Student: What surface does this nanobody cover on its target, YunG from Gammaproteobacteria?

The target is: MKPSIDDVLKALQESWSLESTEEPENWTPSNPSRGQCGISSLIINDYFGGKLVLWKVFLRGEQVGFHYSNELPGGTPFDSTGDQFWESEELKEPSPFERPDKPPKNGAERYLNLSNLVRSKLENYRAEVKVST

The starting nanobody is: EVQLVESGGGVVQPGGSLRLSCAASGFTSSYGKMYWYRQAAGIERELIASINGNGYANYADSVKGRFTISRDNSENTMYLQMNSLRAEDTGLYYCVKFLPFFPYKSSNRYVWGQGTLVTVSS

Computed backbone of the complex, before any changes:
Amino acid sequence: MKPSIDDVLKALQESWSLESTEEPENWTPSNPSRGQCGISSLIINDYFGGKLVLWKVFLRGEQVGFHYSNELPGGTPFDSTGDQFWESEELKEPSPFERPDKPPKNGAERYLNLSNLVRSKLENYRAEVKVST
Amino acid sequence: EVQLVESGGGVVQPGGSLRLSCAASGFTSSYGKMYWYRQAAGIERELIASINGNGYANYADSVKGRFTISRDNSENTMYLQMNSLRAEDTGLYYCVKFLPFFPYKSSNRYVWGQGTLVTVSS
């Protein structure tokens, strides 16, 4: 059974940790999506397909990095980690692209571990619904 | 279309308490991060509290220890308990919510309420 996107978002939020972030020095439980956008966009793509979207990140008019989000089938934009940014950070210039066939060069272990946690969370939600009906 | 409606504002004396509510209507994720901002006359908006889908909260130093944010994900509702109110807490209080997926015609990842007025005066 295919989970809803809201269920996958819930599972991601509950699974994000210091071990899954690319920015452990900036990660907190109150901002758990920080540093998670690459692997999270892959997991969204695993479940729903579509394209990835690359953004540029600007701080006070200067580019300081990149950000990944998704374009779901049918063209609907989706960003599971877009709330990670501080108010001074700005996203610009979205560029949709097809997911590469190769596994991620960096963060493959973090991706695999997060993916397994998400799957486990989704299985637990199904068990919880069954109990409450 | 997602809308946020704040309630619970009013006039209170210094040292008093108020509880604000924010209800989301329309189709949105139950787990989007939510925020309280406030704006006093002549001052830029101030982020005063936030709460993520897991219930972890963060506060501005100006309200820490006096204000408590909470949420009920099943009702898509957020609250702000404000205790030990001071004159400088006077302002419009806005509820804000992050939208993981955007309405078709919107590039804005956030929805804002209209605000509820809090006045602290003796």

Tutor: It covers one face of a helix near the N-terminus, with neighbouring strands and loops that carry several acidic residues. Every structure and binding effect here is computed rather than measured. Each candidate is built on the best design so far, the template, and compared with it. Numbering is sequential along each chain, not by an antibody scheme.

Student: The first candidate combines Y31→E in CDR1 with F98→H in CDR3. What do the original residues touch, and what happens?

Tutor: Y31 lies against target K10 and hydrogen-bonds to it, while its backbone bonds to target Q13. F98 rests on target G82 and D83. Predicted affinity is far lower, and no reliable binding arrangement emerges. Losing aromatic packing may be responsible, but neither substitution can be blamed alone.

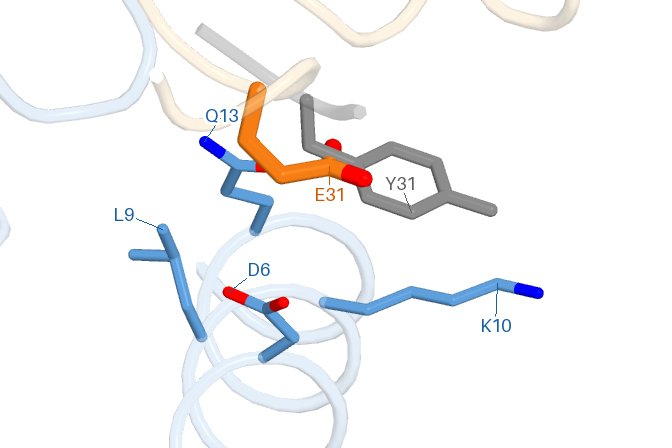
Y31→E beside target D6, L9, K10 and Q13, with the old side chain gray, the new one orange and target residues blue. In every panel, a dashed line is a polar contact in that particular model; the discussion ignores those that don't recur across predictions.

Student: What about G53→R in CDR2, where glycine only grazes target Q13?

Tutor: That lowers predicted affinity. The arginine presses against target K10, and the two positive charges probably repel.

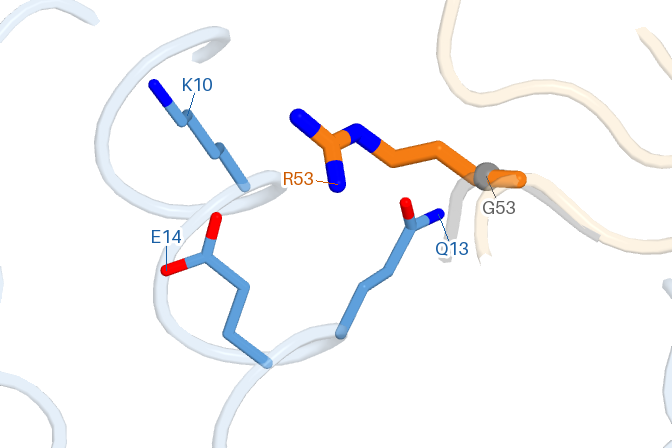
G53→R beside target K10, Q13 and E14.

Student: And S29→G together with R109→G?

Tutor: S29 in CDR1 hydrogen-bonds to target D6. R109 in CDR3 leans on target W55 and forms a salt bridge with target D79. Predicted affinity is lower. The glycines keep none of these interactions, and binder framework residue Y37 loses its contact with target E87. Either substitution could account for the drop.

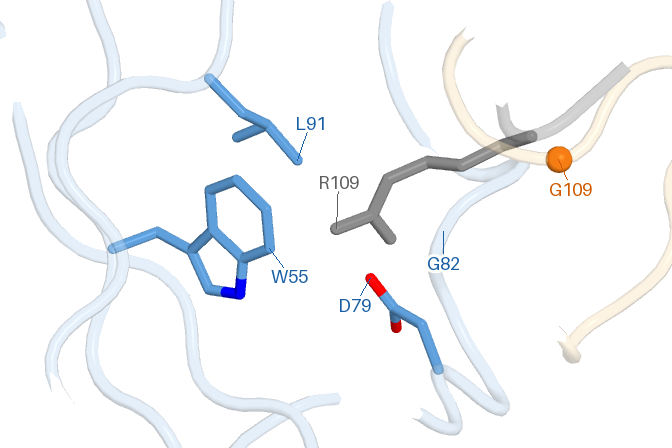
R109→G with target W55, D79, G82 and L91.

Student: How does F98→T fare, replacing the ring over target G82 and D83?

Tutor: Predicted affinity is about the same, so the template stays. Threonine still touches target D83, while the CDR1 contacts rearrange. A large ring seems dispensable here.

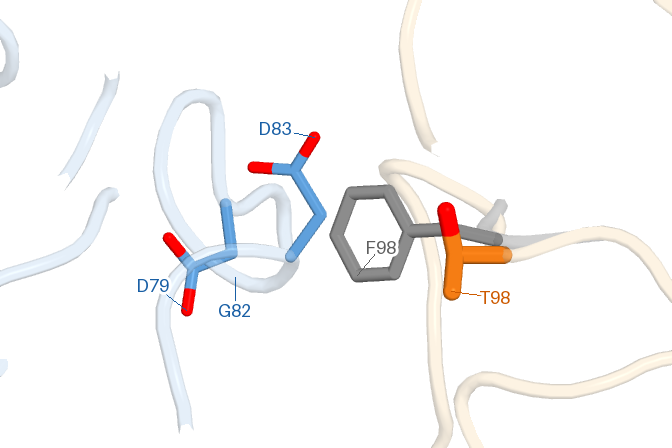
F98→T near target D79, G82 and D83.

Student: Suppose CDR3 takes both F102→Y and Y110→A?

Tutor: F102 sits against target P77 and D79, while Y110 only brushes target G82 and D83. This candidate has far lower predicted affinity and cannot be placed confidently on the target. The added hydroxyl might fit poorly, or Y110 might support the loop's shape, but the contacts cannot say.

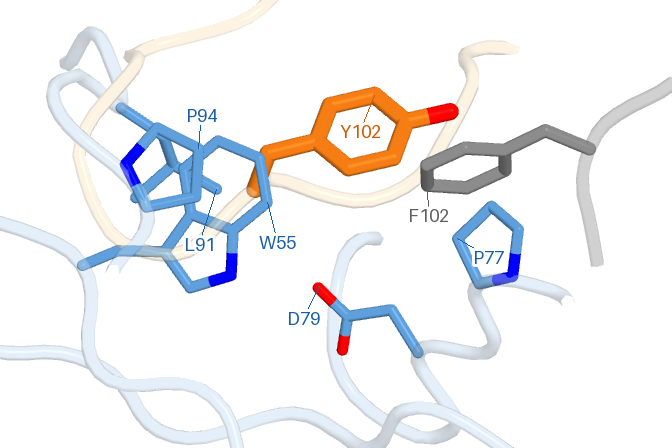
F102→Y laid onto the template's pose, among target W55, P77, D79, L91 and P94.

Student: In CDR2, N54 hydrogen-bonds to the backbone of target Q13. What does N54→G do?

Tutor: It leaves predicted affinity essentially unchanged and is not kept. Glycine hardly reaches target Q13, and contacts elsewhere come and go. The asparagine's bond may be worth little, as is common where water competes for the same partners.

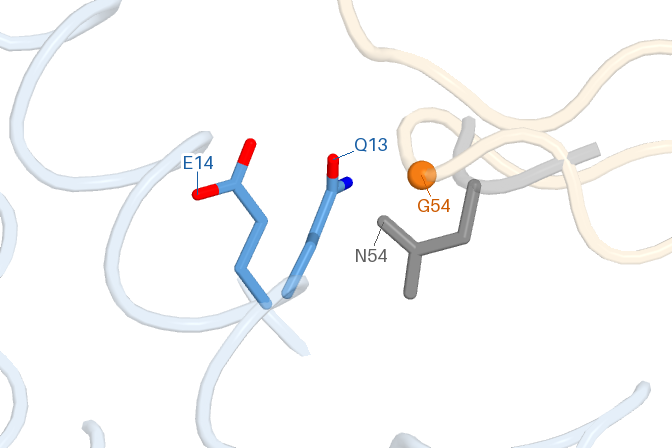
N54→G beside target Q13 and E14.

Student: What about R109→Q alone, at the contact with target W55 and D79?

Tutor: Predicted affinity comes out lower. Glutamine, shorter and neutral, scarcely meets target D79 and loses the packing on target W55. Arginine's reach and charge probably both help.

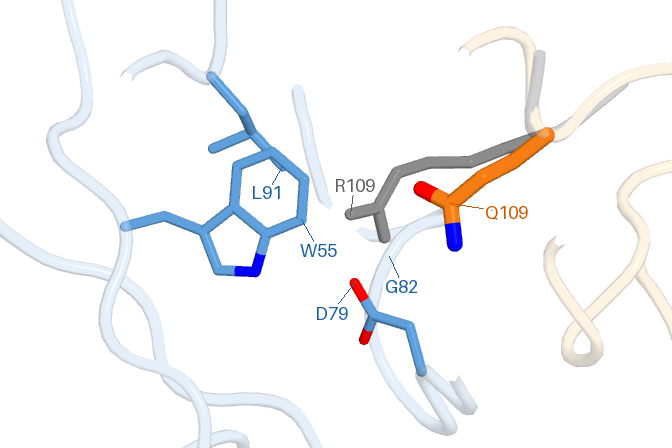
R109→Q with target W55, D79, G82 and L91.

Student: And N54→I, replacing that hydrogen bond to the backbone of target Q13?

Tutor: Predicted affinity is far higher, and this becomes the template. Isoleucine nestles against Q13 and E14 on the target helix. Binder S30 gains a backbone bond to target D6, and binder Y31 now meets target L9. Glycine brings those two extras without benefit, so the likely cause is isoleucine's own packing: even polar side chains have carbon stems that a hydrophobic group can cover.

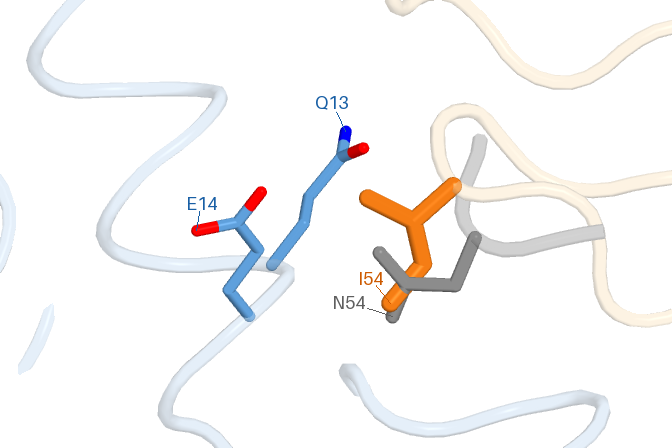
N54→I beside target Q13 and E14.

Student: On that template, what does F98→Y do at target G82 and D83?

Tutor: Predicted affinity holds level, so phenylalanine stays. Tyrosine keeps the packing and adds hydrogen bonds to the backbones of target D79 and G82. These may only repay the cost of stripping water from the hydroxyl.

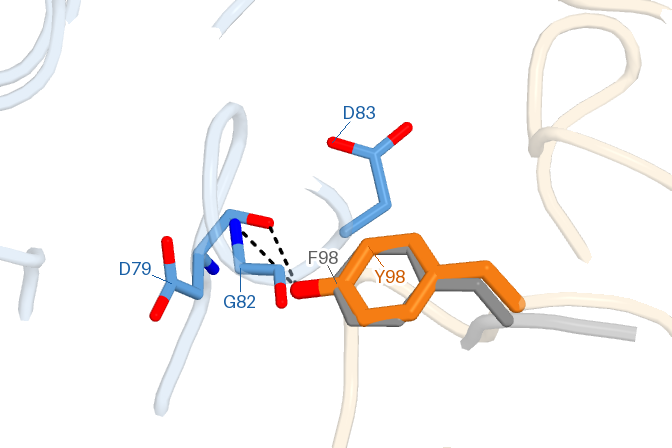
F98→Y near target D79, G82 and D83.

Student: Y56 in CDR2 lies on target loop residues P29 and S30. How does Y56→I compare?

Tutor: It gives higher predicted affinity and joins the template. Isoleucine only skims that loop, and binder N52 loses its bond to the backbone of target P29. However, the backbones of binder G53 and I54 now bond to target Q13, and binder N58 meets target S30. The smaller side chain may let CDR2 settle against the helix.

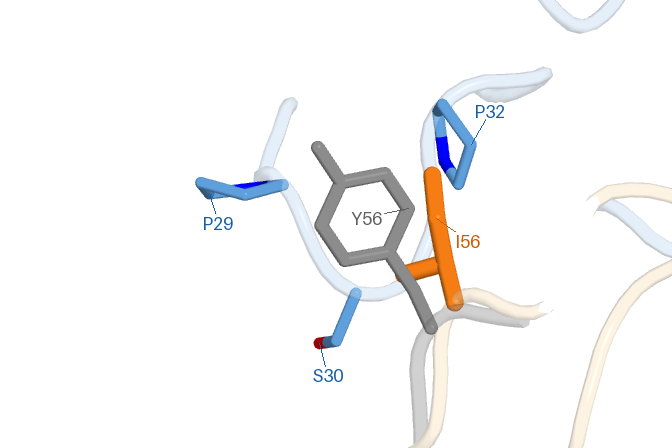
Y56→I next to target P29, S30 and P32.

Student: What happens with R109→L, where arginine touches target W55 and pairs with target D79?

Tutor: Predicted affinity is much lower. Leucine makes little contact with target D79, and binder Y104 loses a hydrogen bond to target E71. Taken with glycine and glutamine, this suggests the site needs a long, positive side chain.

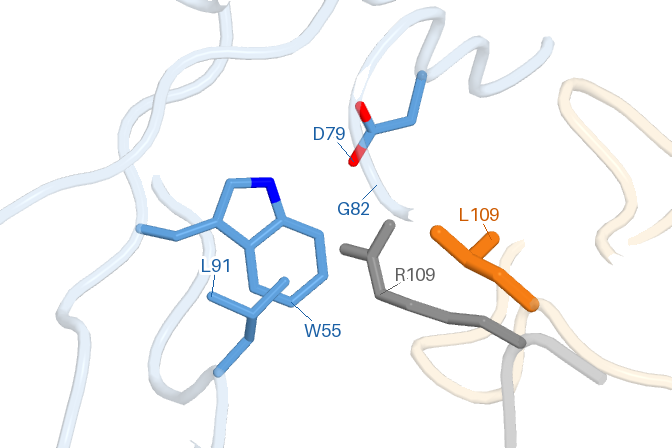
R109→L with target W55, D79, G82 and L91.

Student: Y31 now lies across target D6, L9 and K10, with its backbone bonded to target Q13. What about Y31→K?

Tutor: Far lower predicted affinity results. Lysine retains those contacts except D6, but binder G53 and I54 lose their backbone bonds to target Q13. A flexible, charged chain probably replaces a broad ring poorly, especially beside target K10.

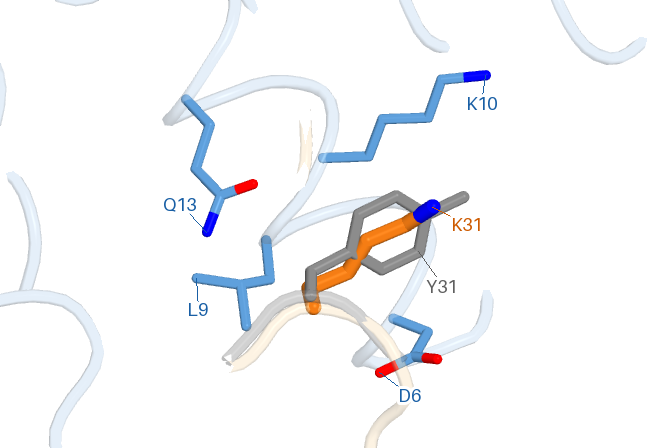
Y31→K beside target D6, L9, K10 and Q13.

Student: And Y31→N, on the same stretch of helix?

Tutor: Again, predicted affinity is far lower. Asparagine bonds to the backbone of target D6 and touches target L9, but binder S30, G53 and I54 lose their backbone bonds to the helix. Since a neutral replacement also suffers, the missing ring is the likelier common cause.

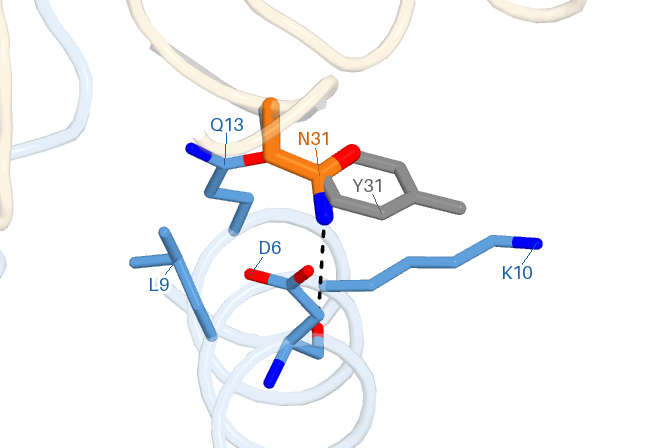
Y31→N beside target D6, L9, K10 and Q13.

Student: What comes of pairing N52→T with P100→V?

Tutor: N52 in CDR2 by now just brushes target P32. P100 in CDR3 rests on target L9 and F78 and bonds backbone to backbone with target D79. Predicted affinity is higher, and both enter the template. Threonine packs against target P32, while valine preserves proline's contacts. Binder K33 regains a bond to the backbone of target S30, and binder F102 and Y104 pick up target F78 and W55, respectively. A snugger fit is plausible, though the credit cannot be divided.

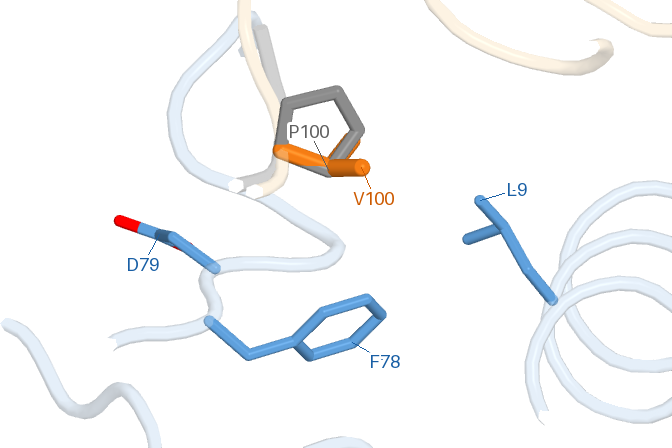
P100→V among target L9, F78 and D79.

Student: How does F98→Y fare on this template, where the ring still covers target G82 and D83?

Tutor: There is no appreciable change in predicted affinity, and F98 remains. The same bonds to the backbones of target D79 and G82 appear, again apparently with little net value.

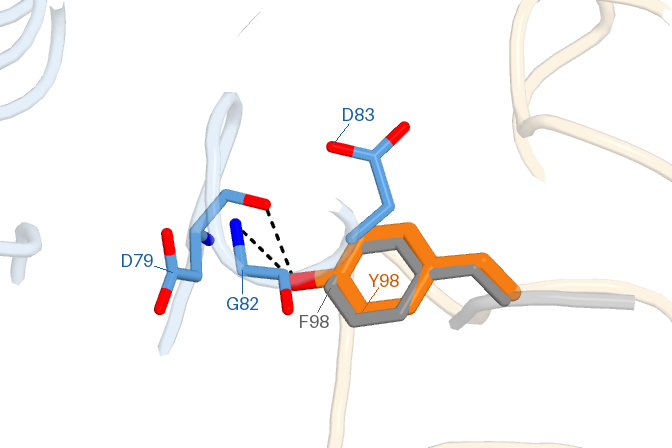
F98→Y near target D79, G82 and D83.

Student: And F102→H, where phenylalanine contacts target W55, P77, F78 and D79?

Tutor: Predicted affinity is about equal, so the template stands. Histidine keeps touching target W55 and D79 and hydrogen-bonds to the latter, while binder R109 trades its salt bridge for a bond to the backbone of target G82. Gains and losses may cancel, so that bridge seems replaceable when other bonds compensate.

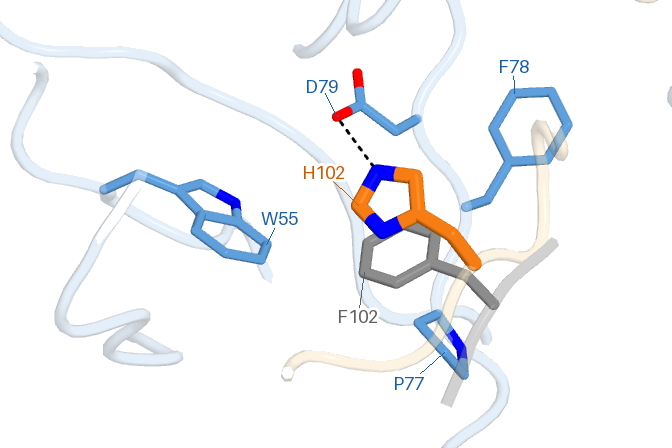
F102→H among target W55, P77, F78 and D79.

Student: Which design comes out best overall?

Tutor: The one carrying N52→T, N54→I, Y56→I and P100→V. Its predicted affinity is far higher than the starting nanobody's, and its interface is modelled with confidence.

Its sequence is: EVQLVESGGGVVQPGGSLRLSCAASGFTSSYGKMYWYRQAAGIERELIASITGIGIANYADSVKGRFTISRDNSENTMYLQMNSLRAEDTGLYYCVKFLVFFPYKSSNRYVWGQGTLVTVSS

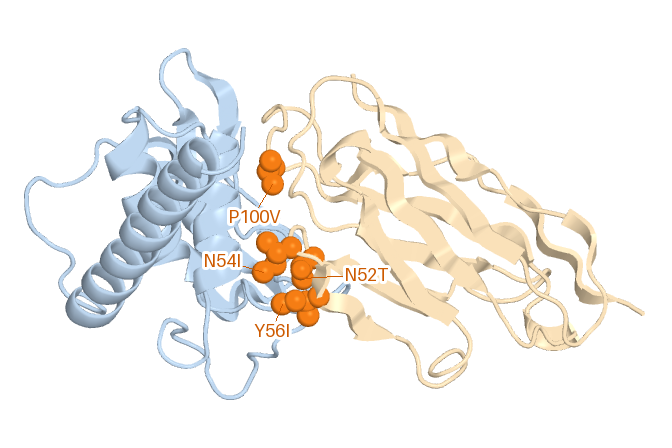
The final complex, with the target pale blue, the binder pale orange and side chains that differ from the start as orange spheres.

Student: So what does this target want from a binder?

Tutor: Along the target helix, the predictions favor tyrosine at binder position 31 and hydrophobic isoleucine at 54, with CDR2 backbone bonds to target Q13. Near target D79 they favor arginine at 109. They also prefer isoleucine to tyrosine at 56, and threonine at 52 together with valine at 100, while binder F101, F102 and Y104 cover the target strands. Binder position 98 tolerates threonine or tyrosine, and 102 tolerates histidine, but extra hydrogen bonds there bring no predicted gain. The predictions argue against removing the ring at 31, putting a shorter, neutral residue at 109, or placing arginine at 53 beside target K10.